The target is a DUF4158 domain-containing protein from a Poribacteria bacterium.

Target sequence: MPKPTASTTYFFTQAEHEILKSICAYMVGVPCDTALDIPVITIDTFVKQLPKTLRTQLRFALFLFQWAPVIFIGKLRHFTQLDPPDAVRYIDTWAKSRLGVRRKLFRGLRDIAFLGYYSAR

Starting minibinder sequence: MTLKEAQLEFLKYFSSFFNDKALEEGEKYYKKYGLNKPYKKPDDMRESYEKMIIDFAKDRFGVEVEPD

Co-folded model of the target and the binder:
């Protein structure tokens, strides 16, 4: 994770930053590496301009997405700890879930991931 | 209006995790431009994404997005 500069204050914690990197990687279909730090910083910049309610909803979505494998299906691993095939499968369960709230969280996270990745240029 | 401003407005307008109508309207845009599937490996979707944002700005605000 890039270090904050004196002129930069990040909204997301380091843990949230890493969750967003993984989300960007799988939503876009690219490797999860340091190249995705810039897209995530871009997301951070945009999020500061959002209403507080949307910012809070986004934090909640990241928390649920990271912890849902432990909470809902009894896996011993968080989202960021999943092997790539399992991570792909996990993400697909949210996108295709019969529970509307899970589909909505997927769509919001996808929106943010695409914004970050395709705006970082 | 810049592309970044249009993106921000798109996010503000459609990306409420708890507003069903806003999410469904936004999903219609994603579906129209082929962006509604989780992750895609073979193609860079940057042009489709940018076109979606440009068309949204025109549809909603009646403005052309400035080239960057």

Every structure and outcome here was predicted by a computer model, and none was measured.

The first step, L23H, raised predicted affinity. Leu23, in the binder's second helix, had rested against the target's Lys104, and histidine did the same, while the binder's Leu11 gained a contact with target Asp111. A polar ring may suit this charged neighborhood better than leucine. The variant became the working design.

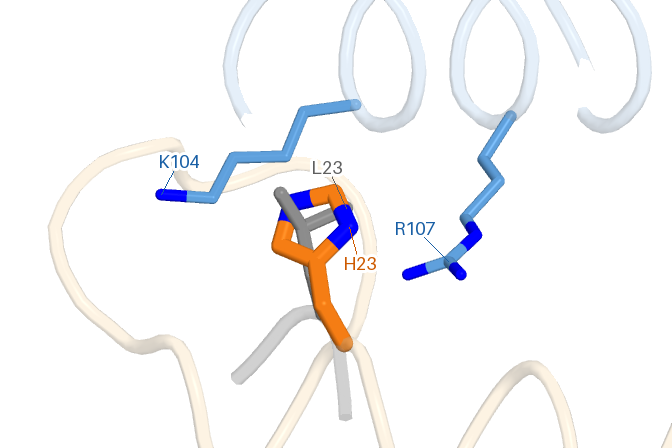
L23H beside target Lys104 and Arg107, with the old side chain in gray, the new one in orange and target residues in blue. Here and below, any dashes link polar atoms that lie close in one sampled model; the discussion ignores those that don't recur across predictions.

Next came P38L/M45S, which left computed binding about level. In a binder loop, Leu38 settled against the target's Met27, Ile91 and Phe106, where proline had only grazed the surface. In the third helix, Ser45 kept methionine's contact with target Tyr118. The replacements may have been neutral or may have offset each other, and neither was kept.

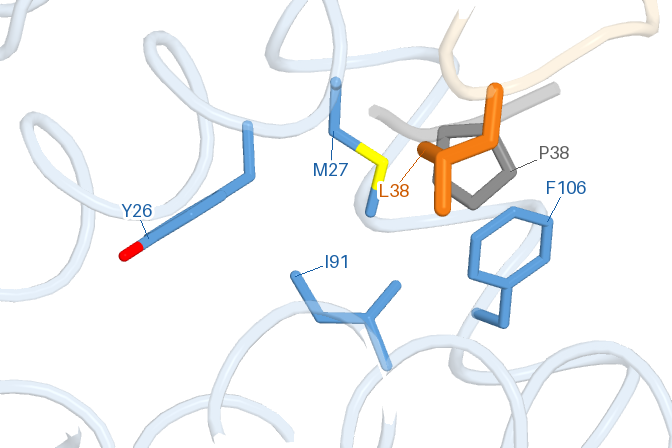
P38L with target Tyr26, Met27, Ile91 and Phe106.

P38I, tried alone, made no real difference to predicted affinity. Isoleucine only brushed the target's Met27, so one marginal contact had replaced another. The working design kept its proline.

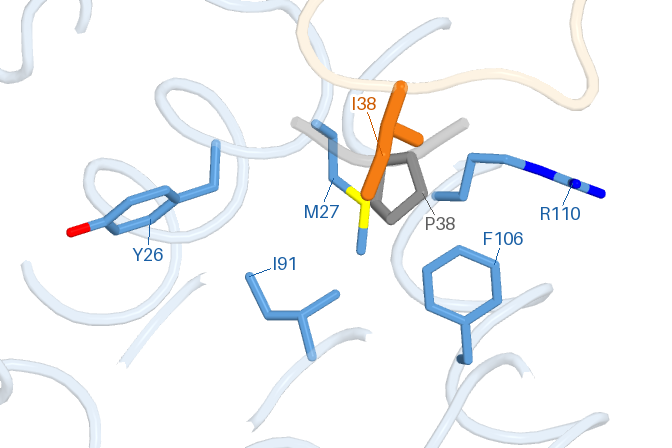
P38I near target Tyr26, Met27, Ile91 and Phe106.

With F17I, computed binding went up. In the loop after the binder's first helix, isoleucine lay against the target's Gln57, Lys104 and Leu105, as phenylalanine had, and preserved a backbone hydrogen bond to Lys104. Binder residues 15 and 17 both gained backbone hydrogen bonds to Gln57, and His23 reached target Arg107. The smaller side chain may have let the loop sit more snugly. Ile17 was carried forward.

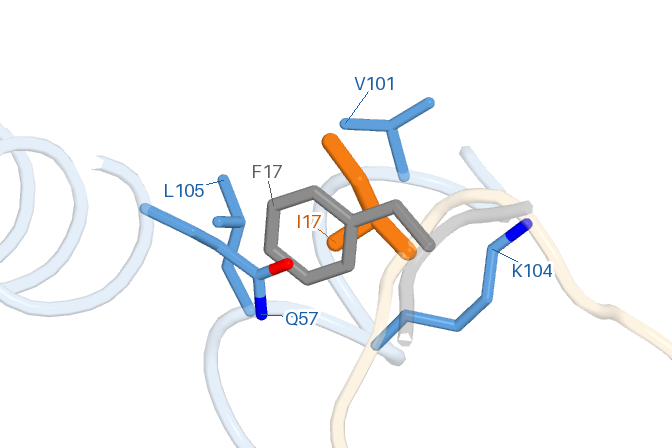
F17I among target Gln57, Val101, Lys104 and Leu105.

K41A was expected neither to help nor to hurt. This binder loop lysine had no consistent partner, and alanine merely skimmed the target's Val28. The neighboring Pro42 lost its backbone hydrogen bond to target Tyr118 at no apparent net cost. The replacement was set aside.

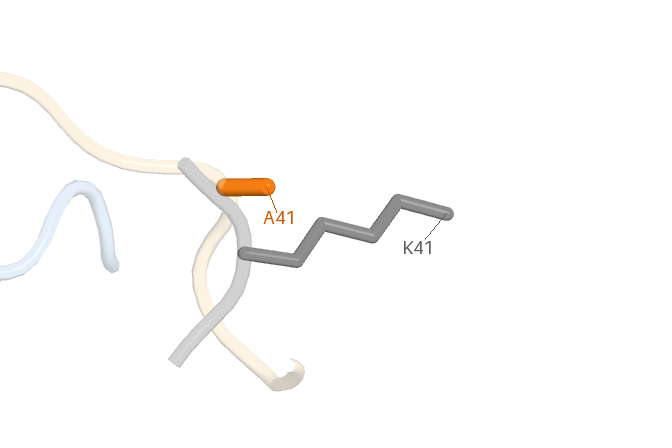
K41A on the binder, with no target residue close enough to be drawn.

The following step, Q7K/P38I, made predicted affinity much higher, and both replacements entered the working design. In the binder's first helix, Lys7 retained glutamine's contact with target Leu115 and its hydrogen bond to Ser119, and also lay against Phe46. Ile38 lightly touched the target from Tyr26 to Gly29, where proline had lacked a steady contact. Elsewhere, binder Arg46 gained a hydrogen bond to the backbone of target Ala120, while binder Leu35 left target Phe114. Since P38I had done little earlier, Lys7 seemed the likelier contributor, though this step could not separate them.

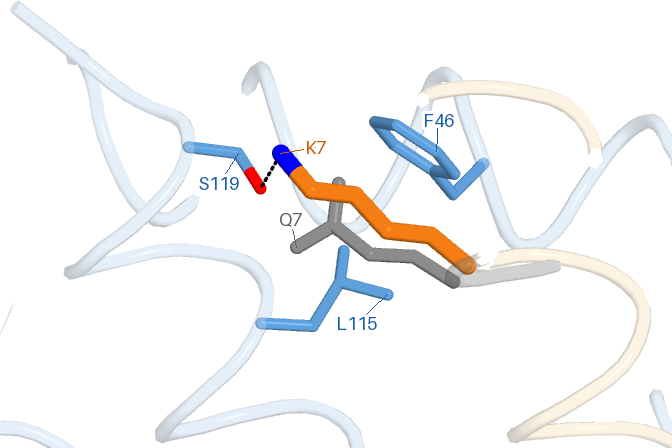
Q7K beside target Phe46, Leu115 and Ser119.

K41A was then tried on the updated working design, and computed binding went down. Alanine formed a backbone-to-backbone hydrogen bond with target Val28, which lysine had lacked, and the binder's Ile38 and Tyr39 found new partners too. However, binder Lys7 lost target Leu115, and binder Ser15 lost target Leu54. The loop's gains may have come at the first helix's expense, and Lys41 stayed.

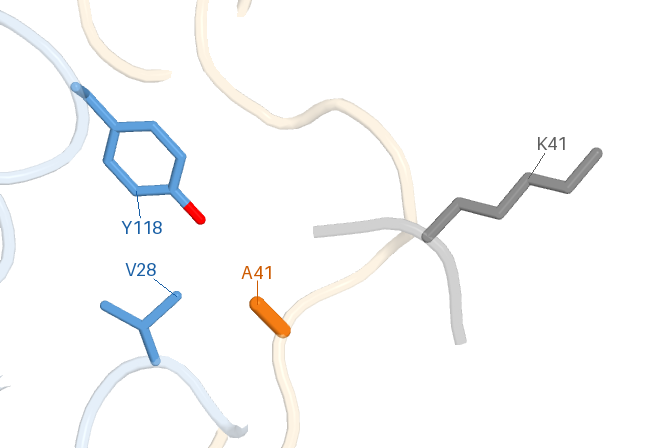
K41A near target Val28 and Tyr118, with the old binder laid onto the new pose.

K7I was expected to be a far weaker binder and was dropped. Isoleucine still touched the target's Phe46 and Leu115, but its side chain could not hydrogen bond to Ser119. The binder's Leu11 and Ser15 also lost contact with target Ile112 and Leu54, respectively. Lysine probably suited this site because it combines a long hydrocarbon stem with a polar tip, whereas glutamine is shorter and isoleucine has no such tip.

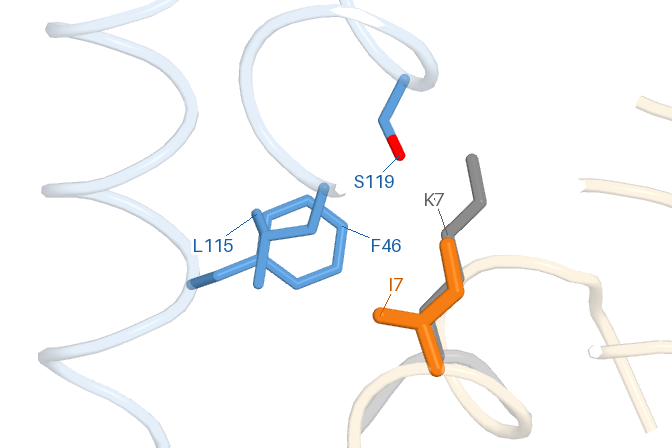
K7I with target Phe46, Leu115 and Ser119.

Predicted affinity hardly moved with F10W. Phe10, in the binder's first helix, had no lasting contact, and the larger tryptophan only grazed the target's Arg107 and Asp111. Contacts along the second helix shuffled, including the loss of binder Glu24's salt bridge to Arg107. The working design was unchanged.

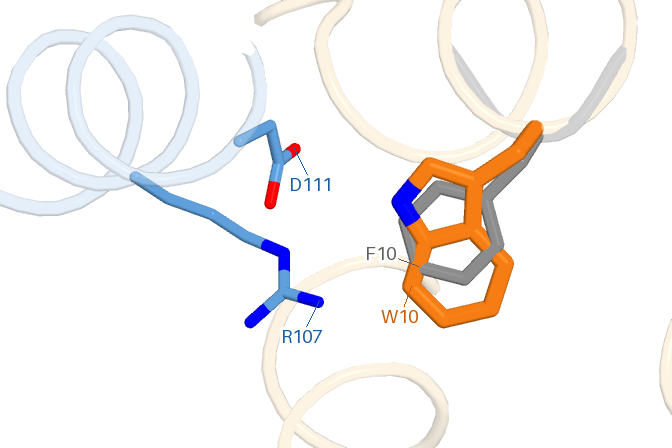
F10W near target Arg107 and Asp111.

K4G left computed binding about where it was and was not adopted. The binder's Lys4 had leaned on target Phe46, which glycine scarcely reached, and binder Tyr39 gained a hydrogen bond to target Asp92. The Lys4 contact therefore looked dispensable.

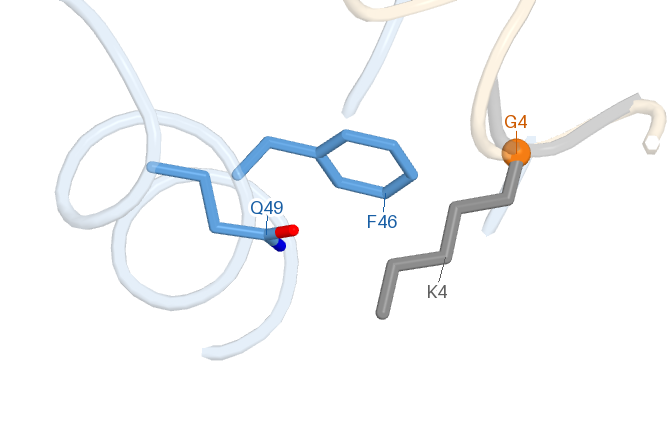
K4G beside target Phe46 and Gln49.

I17F, a return to the starting residue, lowered predicted affinity. Phenylalanine kept the backbone hydrogen bonds to target Gln57 and Lys104 but no longer nestled against Lys104. The binder's Ser15 also lost its contact with target Leu54 and its backbone hydrogen bond to Gln57. This fitted the idea that a bulky ring unsettles the nearby backbone, and Ile17 remained.

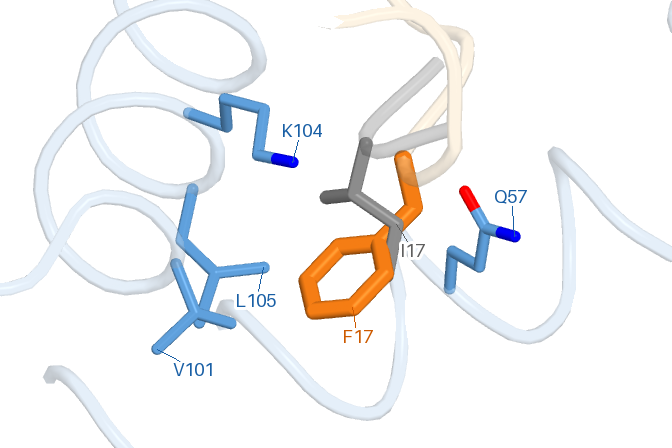
I17F among target Gln57, Val101, Lys104 and Leu105.

S15I was expected to hurt binding. At the end of the binder's first helix, isoleucine touched more of the target, adding Leu58 and Gly108 to Leu54, but gave up serine's hydrogen bond to Asp111. Pressing a hydrophobic group against that carboxylate while removing its partner probably cost more than the extra packing returned. Serine was retained.

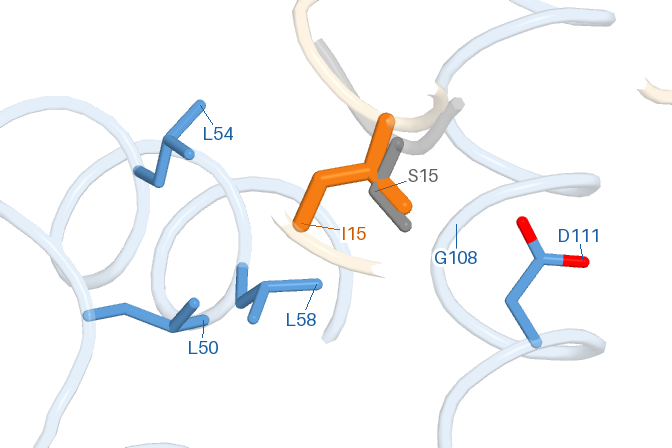
S15I with target Leu54, Leu58, Gly108 and Asp111.

Computed binding fell with E50T, which was discarded. Glu50, in the binder's third helix, had only just reached target Tyr118, and threonine made no stable contact. So small a change in contacts did not explain the result.

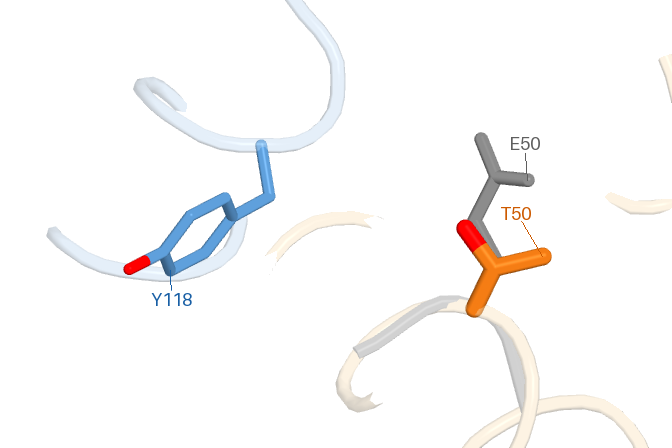
E50T near target Tyr118.

After I17E, predicted affinity was much lower. Glutamate still lay against the target's Gln57, Lys104 and Leu105, but both backbone hydrogen bonds at this position disappeared, as did the one from binder Ser15 to Gln57. Binder Pro42 also lost target Val30. Even with a lysine nearby, a charge beside Leu105 may have been unfavorable enough to shift the loop. The working design kept isoleucine.

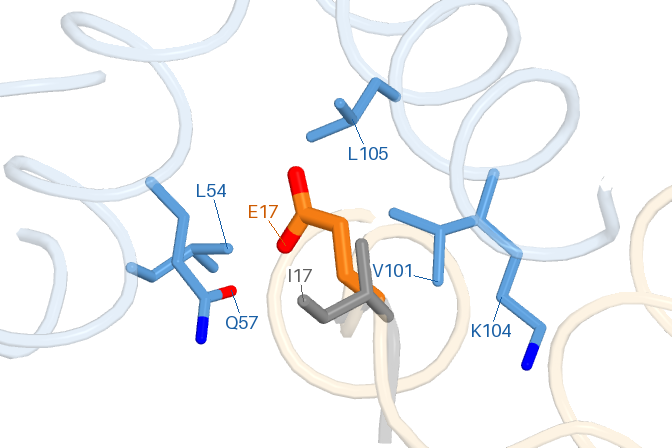
I17E among target Gln57, Val101, Lys104 and Leu105.

The pair S16N/I54V had little effect on computed binding and was not taken up. Asparagine in the binder's loop brushed target Leu54 and Gln57 just as serine had, and binder position 54 had no steady contact either way. The salt bridge from binder Glu24 to target Arg107 again vanished without an evident penalty.

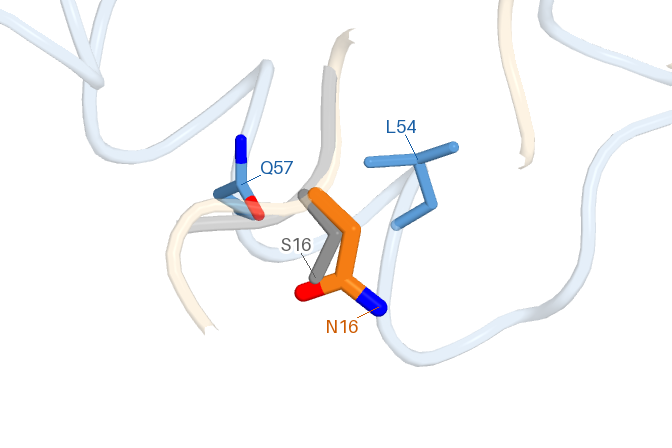
S16N beside target Leu54 and Gln57.

M45E gave what was expected to be a weaker binder, so methionine stayed. Glutamate maintained the contact with target Tyr118 and added a hydrogen bond to it, but the adjacent binder Arg46 lost its bond to the backbone of target Ala120. That loss, or the cost of shielding a charge from water, may have outweighed the new bond.

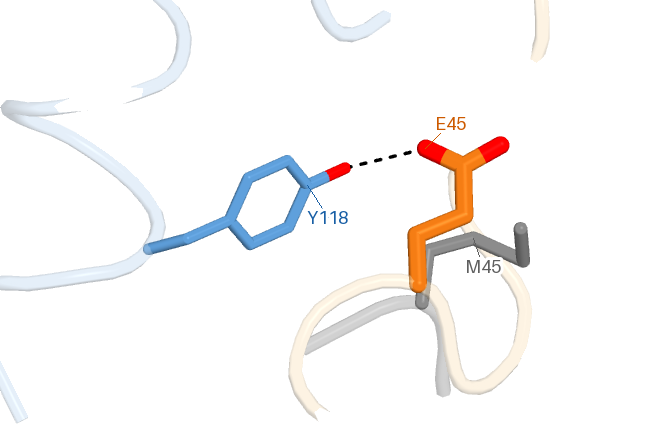
M45E against target Tyr118.

The best design overall carried Q7K/F17I/L23H/P38I. Its predicted affinity was far higher than that of the starting design, and its interface was modelled with confidence.

Final minibinder sequence: MTLKEAKLEFLKYFSSIFNDKAHEEGEKYYKKYGLNKIYKKPDDMRESYEKMIIDFAKDRFGVEVEPD

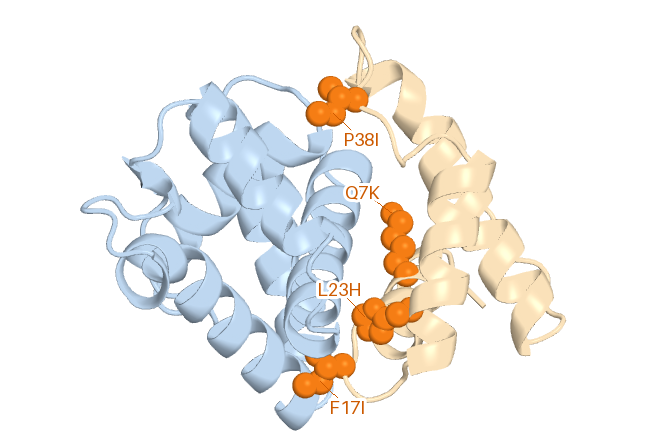
The final complex, with the target in pale blue, the binder in pale orange and side chains that differ from the start as orange spheres.

For this target, the predictions favored a binder anchored by its first helix and the loop after it. Position 7 did best with lysine, long enough to lie across the target's Phe46 and Leu115 while hydrogen bonding to Ser119. Position 15 favored a small polar partner for target Asp111. Position 17 favored a compact hydrophobic residue, and of those tried, only isoleucine came with the backbone bond from binder Ser15 to target Gln57. In the second helix, histidine was preferred to leucine at position 23, beside target Lys104.

Other parts of the modelled interface were never varied. The binder's Leu8 and Leu11 covered a largely hydrophobic patch, its Asp20, Glu24 and Glu27 paired with the target's Lys104, Arg107 and Arg110, and its Tyr30, Pro42, Arg46 and Tyr49 gathered around target Phe114 and Tyr118.

The predictions argued against trading the hydrogen bonds at binder positions 7 and 15 for hydrophobic packing, placing phenylalanine at 17 or glutamate at 17 or 45, and swapping Lys41 for alanine or Glu50 for threonine. Extra contacts from the binder loop around positions 38 to 41 brought no clear predicted benefit by themselves.